The target was an anti-sigma factor antagonist from Brumimicrobium.

Target sequence: MSFSTQLEIQSSICILFFSGTILTKEKVDETLAIVDHELENGQKKFIIDLKELKQINSSGLNLILRIFTHIRNKGGELFLINANKTVSELFKISKLNTVFNISADKQAAINQLNAPEA

Starting nanobody, numbered sequentially like the target: QVKLQQSGGGLVQPGGSLRLSCAASESISGLYFRGWYRQAPGNQRELVATIFDDGYTLYADSVKGRFTISRDNAKNTVYLQMNNLEPGDTAVYYCNLLVIDSSKRVYDYWGQGTQVTVSS

Modelled complex:
Amino acid sequence: MSFSTQLEIQSSICILFFSGTILTKEKVDETLAIVDHELENGQKKFIIDLKELKQINSSGLNLILRIFTHIRNKGGELFLINANKTVSELFKISKLNTVFNISADKQAAINQLNAPEA
Amino acid sequence: QVKLQQSGGGLVQPGGSLRLSCAASESISGLYFRGWYRQAPGNQRELVATIFDDGYTLYADSVKGRFTISRDNAKNTVYLQMNNLEPGDTAVYYCNLLVIDSSKRVYDYWGQGTQVTVSS
Repeated sequence: MSFSTQLEIQSSICILFFSGTILTKEKVDETLAIVDHELENGQKKFIIDLKELKQINSSGLNLILRIFTHIRNKGGELFLINANKTVSELFKISKLNTVFNISADKQAAINQLNAPEA
Repeated sequence: QVKLQQSGGGLVQPGGSLRLSCAASESISGLYFRGWYRQAPGNQRELVATIFDDGYTLYADSVKGRFTISRDNAKNTVYLQMNNLEPGDTAVYYCNLLVIDSSKRVYDYWGQGTQVTVSS
């Protein structure tokens, strides 16, 4: 099953739904373009929903890291939700769990994204 | 500002080996990632390998088993050992340094690029 990304915007929060398995460079490039487009439009609050992502390889970890980088460079914030046990362990092994904001569910991520900053 | 100076590269026959080097102008503290990307003509830049500050490594599937990323922290230098090179490895190779500070601000540095050509 090929990788796909679907974008929904809810109350000024961009939600990216990942599905399938990351297989091709073209799909990686498409996903980065979606994020960059929303950043150029001034969006600052992002969630990646990993519920339908069955597994992830090194290219997929790098994709998420580059998305994080692009968002942070524009002053935005990214949360990850619904990672399965396998994906969560890969974040832990790669130490990316210390970089990424990982929430238990969508509402927790929304609450954190809408929280006042110091 | 950190500057990245690349060296190595060149022309090699299929099956050959090359070693790329990338020296940072100063030591890096904090959370950081060093890596190699490549860009062939008509393509976008793609991941080759990343080494994390704790030594964990990631490789693109296309180079796994043939390429090895390593580092020498005393020299602020990261290396890419490329073995069993194929014509499809022909590209400009860029080293990358990504630094994330305690406020999660991102500093993204790139080297000047080094041509690798695998001909025949």

All structures and binding effects described here were computed, not measured.

## Variant 1: Y59E and I100R

The Y59E/I100R variant was predicted to be a greatly impaired binder. In the parent, Y59 in CDR2 hydrogen-bonded through the backbone to target S58, and I100 in CDR3 lay against target F68 and V99. The variant had no reliable pose. A charged arginine may have suited that nonpolar patch poorly, though Y59E could also have contributed.

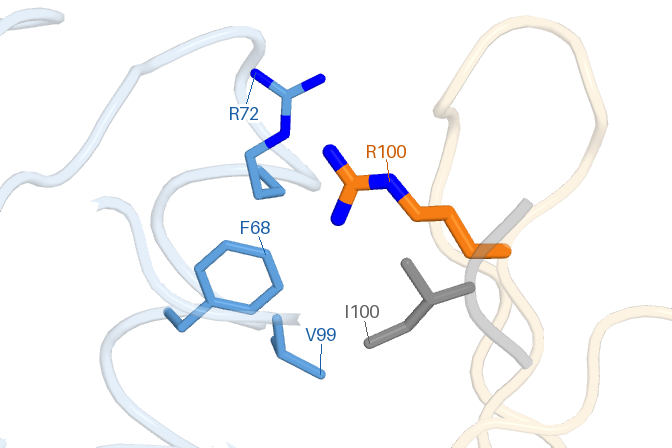
I100R overlaid on the parent pose near target F68, R72 and V99, with the old side chain gray, the new one orange and target residues blue. The close-ups each come from a single predicted structure, whose polar contacts are dashed; the text follows the consensus of the predictions, so the two can differ.

## Variant 2: F33W and N96W

On this prediction, F33W with N96W would make binding much weaker. F33 in CDR1 had rested on target L96, while N96 in CDR3 hydrogen-bonded to target R66. No dependable complex emerged. Two bulky indoles may have crowded the interface, one of them replacing a polar partner for the arginine.

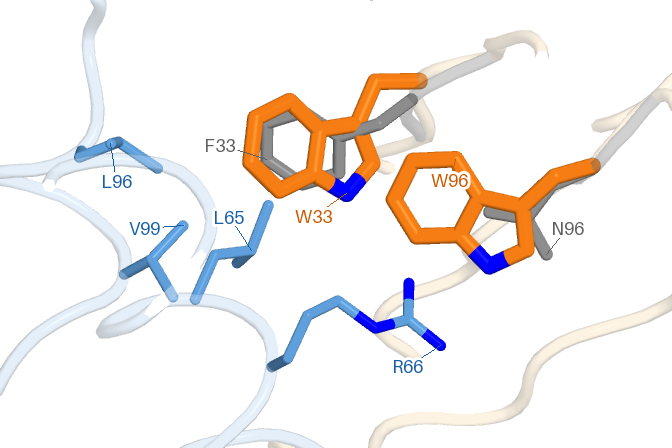
F33W and N96W overlaid on the parent pose near target L65, R66, L96 and V99.

## Variant 3: F52S and K104A

The modelled interaction suffered severely with F52S and K104A. F52 in CDR2 had covered target S94 and L96. K104 in CDR3 had made a backbone hydrogen bond to target R72 and another hydrogen bond to target N101. Shortening both side chains probably removed too much contact, and the binder could not be placed with confidence.

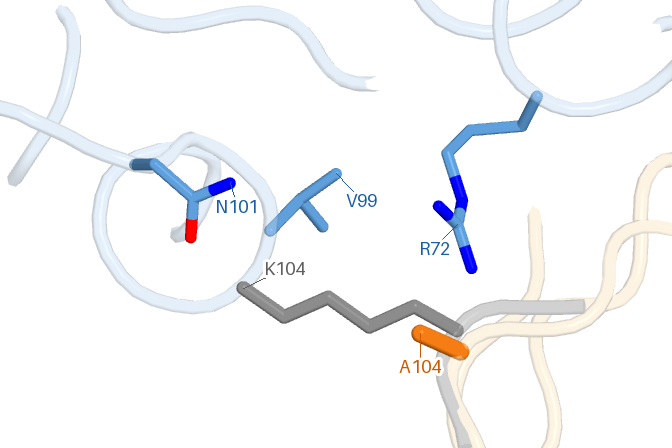
K104A overlaid on the parent pose near target R72, V99 and N101.

## Variant 4: F33P and V106P

Following F33P and V106P, the nanobody was expected to bind far more weakly. Binder F33 had met target L96, and V106 in CDR3 had met the helical target residues T69 and R72. The variant's pose was uncertain. Proline restricts the backbone and lacks an amide hydrogen, so either mutation might have distorted the binding surface.

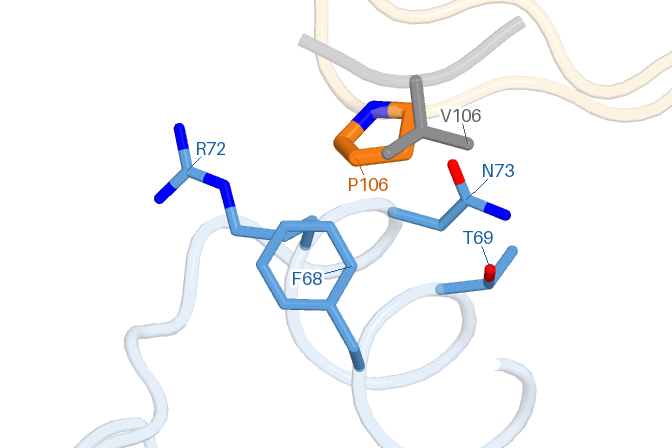
V106P overlaid on the parent pose near target F68, T69, R72 and N73.

## Variant 5: F33I and Y56S

For F33I with Y56S, the computed verdict was a much poorer binder. The mutations removed the ring of F33 from target L96 and that of Y56, in CDR2, from target I93 and S94. No convincing pose remained, perhaps because the smaller side chains left this largely nonpolar stretch poorly covered.

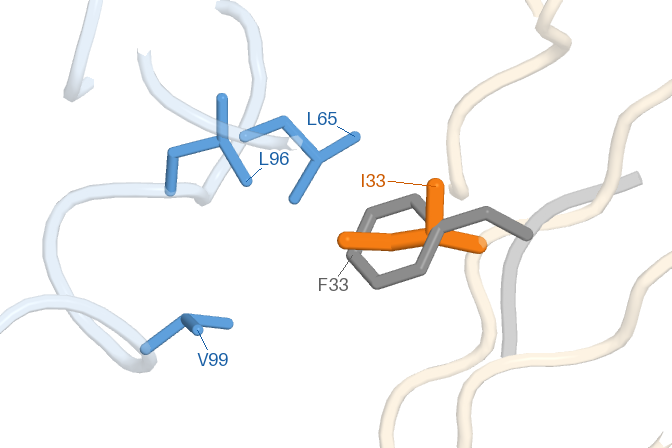
F33I near target L65, L96 and V99.

## Variant 6: Y59H and V106K

Y59H with V106K was predicted to make binding far weaker. Binder Y59 had supplied a backbone hydrogen bond to target S58, and V106 had touched target T69 and R72. The variant found no reliable placement. Lysine beside R72 could have caused charge repulsion, but its effect was not separated from that of the histidine.

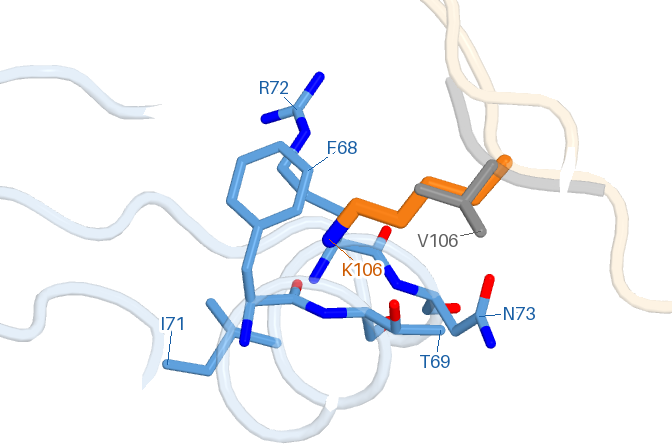
V106K overlaid on the parent pose near target F68, T69, R72 and N73.

## Variant 7: T57I, S103R and V106P

The predicted interaction benefited greatly from T57I, S103R and V106P, and this variant became the parent sequence. Binder position 57 in CDR2 had no lasting target contact before or after. R103 in CDR3 kept the serine's backbone hydrogen bond to target R72, and P106 lay against target T69 and R72 as valine had.

These unchanged contacts did not explain the gain, although proline may have stiffened CDR3 in a useful shape. Its acceptance here pointed to F33P as the likelier problem in variant 4.

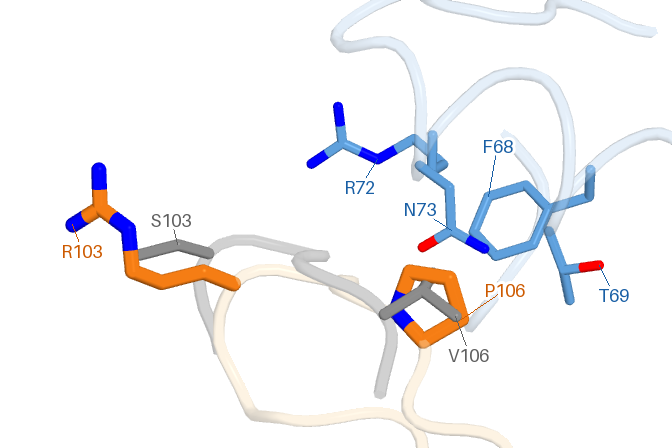
V106P and S103R near target F68, T69, R72 and N73.

## Variant 8: Y56F and R103S

After Y56F and R103S, modelled binding was much weaker. One mutation removed the hydroxyl from the ring against target I93 and S94, and the other restored serine at the backbone hydrogen bond to target R72. The pose became unreliable. Those contacts offered no clear reason, though R103 may have contributed to the previous gain.

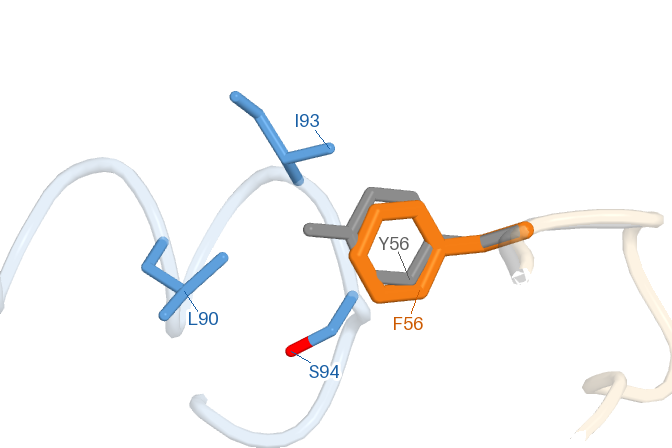
Y56F overlaid on the parent pose near target L90, I93 and S94.

## Variant 9: F52R and Y56I

The F52R/Y56I variant was predicted to be an improved binder and became the parent sequence. Where F52 had rested on target S94 and L96, R52 lay along target K95 and hydrogen-bonded to its backbone and to target T98. Binder position 56 shifted from target I93 and S94 to S94 and K95.

Framework Y37 gained packing against target N62, while binder L31, D54 and L58 lost packing against target V99, K95 and S58, respectively. Arginine's long reach and hydrogen-bond donors plausibly outweighed those losses, though the two mutations were not tested apart.

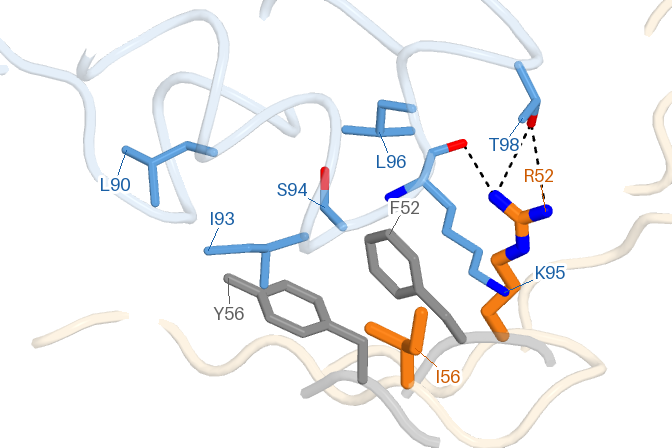
F52R and Y56I near target I93, S94, K95, L96 and T98.

## Variant 10: R52F and L58M

On this prediction, R52F with L58M would weaken binding. F52 returned to target S94 and L96, giving up the hydrogen bonds to target K95 and T98. In CDR2, M58 reached target S58, L61 and L90, whereas leucine had only grazed target S58 and S94.

Among other shifts, binder Q44 gained a backbone hydrogen bond to target K25, and binder Y37 lost its packing on target N62. The added contacts apparently did not compensate for losing arginine, and the parent sequence stayed.

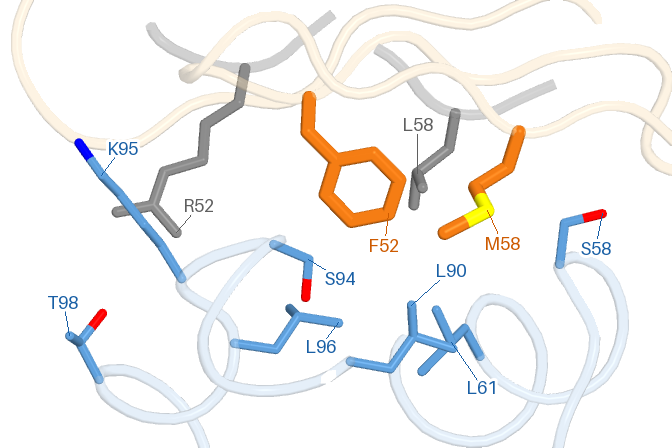
R52F and L58M near target S58, L61, L90, S94, K95, L96 and T98.

## Variant 11: L58V and Y59F

The computed interaction suffered badly with L58V and Y59F. Binder V58 sat against target S58, which leucine had scarcely reached, and F59 retained the backbone hydrogen bond to that serine. Framework L47 lost its contact with the same residue. Such modest changes did not account for so large a decline.

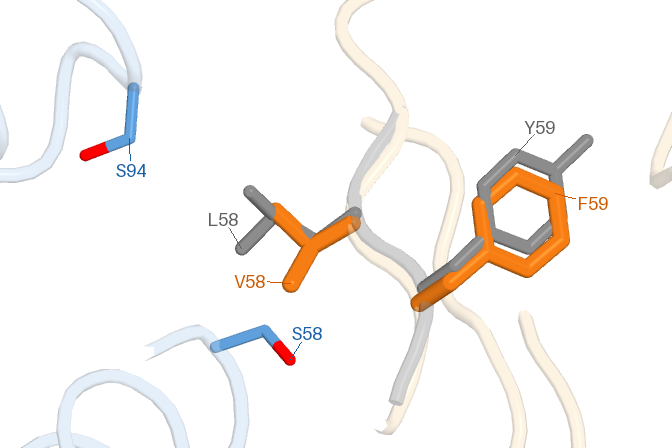
L58V and Y59F near target S58 and S94.

## Variant 12: I100M and D108W

Following I100M and D108W, the nanobody was expected to bind much more weakly. I100 had touched target V99, and D108 in CDR3 had formed a salt bridge with target R66. No trustworthy pose resulted. Methionine preserved nonpolar character whereas tryptophan removed the charge, making D108W the likelier, though unproven, cause.

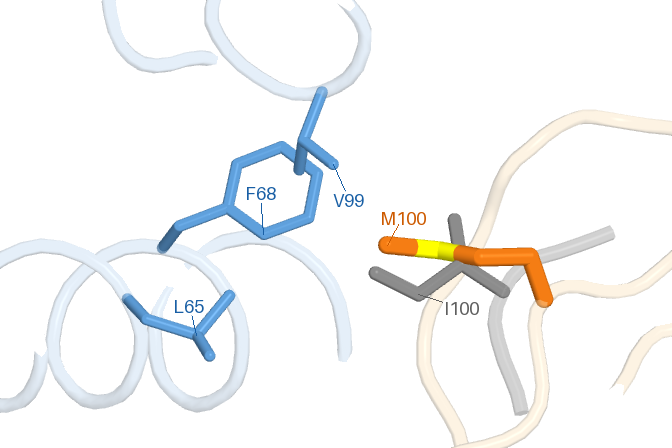
I100M overlaid on the parent pose near target L65, F68 and V99.

## Variant 13: K104I and R105K

The predicted verdict on K104I with R105K was a severely impaired binder. K104 had hydrogen-bonded through its backbone to target R72, and also to target N101 and the backbone of target V99. Its CDR3 neighbor R105 had only brushed target R72. The pose became uncertain, possibly because isoleucine, like alanine earlier, offered no side-chain hydrogen bonds.

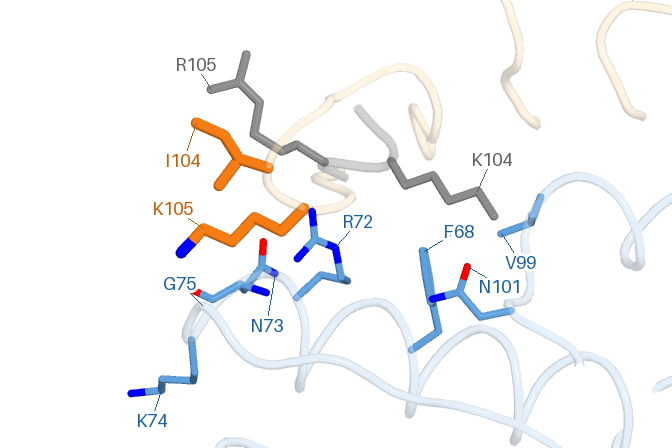
K104I and R105K overlaid on the parent pose near target R72, V99 and N101.

## Variant 14: D54N and I56Y

D54N with I56Y was predicted to make binding stronger, and both mutations entered the parent sequence. Binder position 54 in CDR2 remained marginal to target K95. The restored Y56 covered target I93 and S94 instead of S94 and K95, and binder L31 and L58 regained their packing on target V99 and S58.

The design thus combined R52 with contacts lost in variant 9, suggesting that Y56I had not driven that earlier gain. The share due to D54N remained unknown.

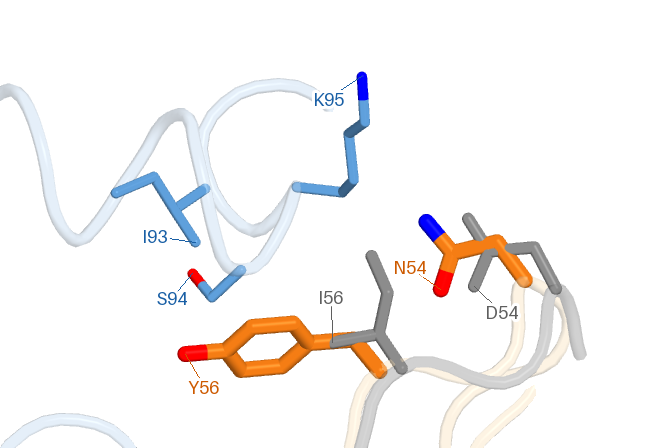
I56Y and D54N near target I93, S94 and K95.

## Variant 15: R52T and L98I

The modelled interaction suffered with R52T and L98I. T52 hydrogen-bonded to the backbone of target S94 in place of arginine's bonds to target K95 and T98. In CDR3, I98 kept leucine's contacts with target L65 and T69.

Binder T50 gained a hydrogen bond to target N62, but binder Y37 lost its packing there and its hydrogen bond to target R66. Threonine may have been too short to replace arginine, although the different branching of I98 could also have mattered.

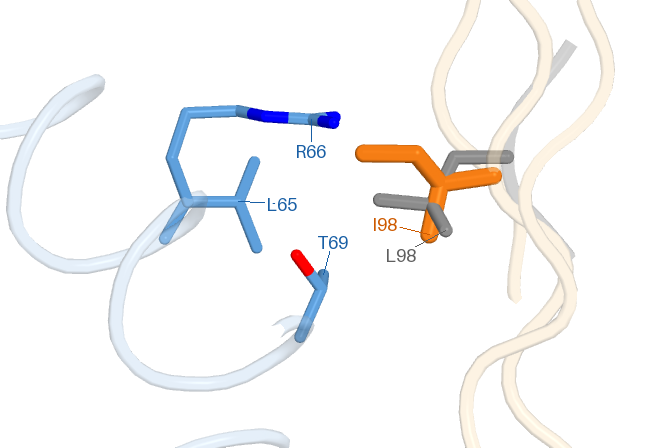
L98I near target L65, R66 and T69.

## Variant 16: Y56L and L58W

With Y56L and L58W, computed binding was far weaker. Binder L56 kept target S94 but lost I93, while binder W58 extended from target S58 to L61. R52 lost its hydrogen bond to target T98 and gained one to the backbone of target S94. Binder F33 and L47 lost contact with target V99 and S58, respectively. The bulky indole may have displaced its neighbors, or leucine may have replaced the tyrosine ring poorly.

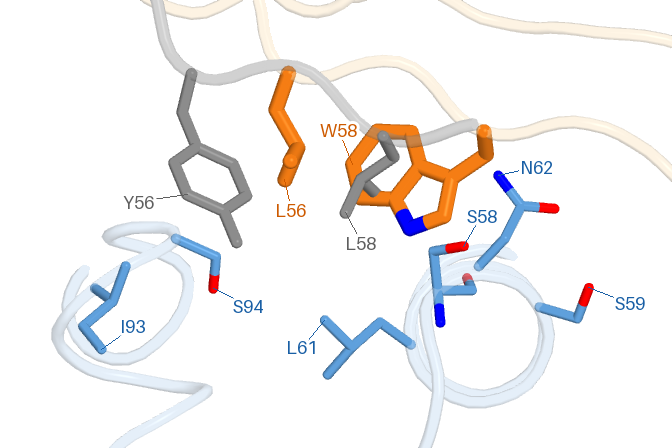
L58W and Y56L near target S58, L61, N62, I93 and S94.

## Variant 17: L98Y and R103I

The L98Y/R103I variant was predicted to be a much poorer binder. L98 had fitted against target L65 and T69, and R103 had made the backbone hydrogen bond to target R72. No reliable complex was obtained. Tyrosine may have been too large against the helix, or branched isoleucine may have disturbed CDR3.

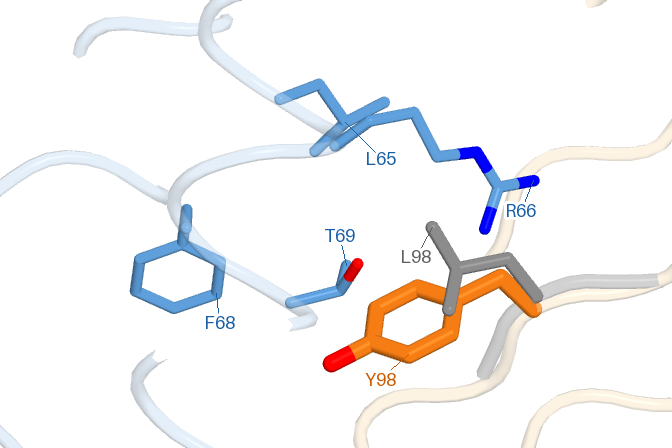
L98Y overlaid on the parent pose near target L65, R66, F68 and T69.

## What the predictions favored

The best design was variant 14, carrying F52R, D54N, T57I, S103R and V106P relative to the start. It had a confidently modelled interface and was predicted to bind far better than the starting nanobody.

Final sequence: QVKLQQSGGGLVQPGGSLRLSCAASESISGLYFRGWYRQAPGNQRELVATIRDNGYILYADSVKGRFTISRDNAKNTVYLQMNNLEPGDTAVYYCNLLVIDSRKRPYDYWGQGTQVTVSS

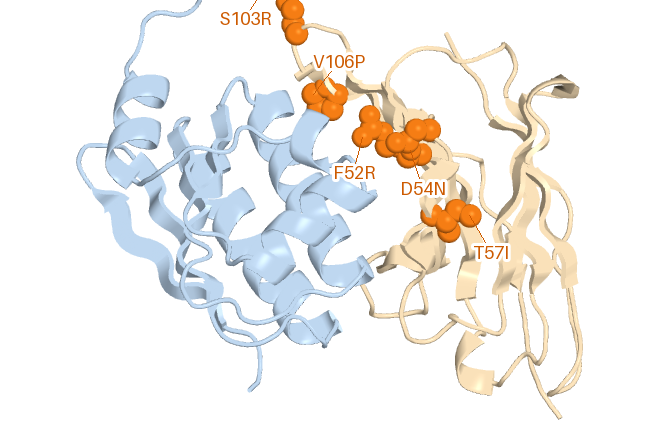
The final complex, with the target pale blue, the binder pale orange and side chains differing from the start as orange spheres.

The predictions favored nonpolar coverage of the target's helices: binder L31, F33, L98 and I100 over target L65, T69, L96 and V99, and binder Y56 against target I93 and S94. Polar partners accompanied this packing. Binder R52 hydrogen-bonded to target T98 and the K95 backbone, binder Y37, N96 and D108 converged on target R66, and binder K104 reached target N101. Near target R72, the favored CDR3 combined R103 and P106 with backbone hydrogen bonds, while binder L47, L58 and Y59 met target S58.

Because mutations always came in groups, the cautions apply to combinations. The predictions disfavored variants that replaced binder F33, R52, Y59, R103 or K104, put large aromatics at binder positions 58, 96, 98 or 108, or placed a positive charge at 100 or 106. Extra local packing was not enough when hydrogen bonds elsewhere were lost.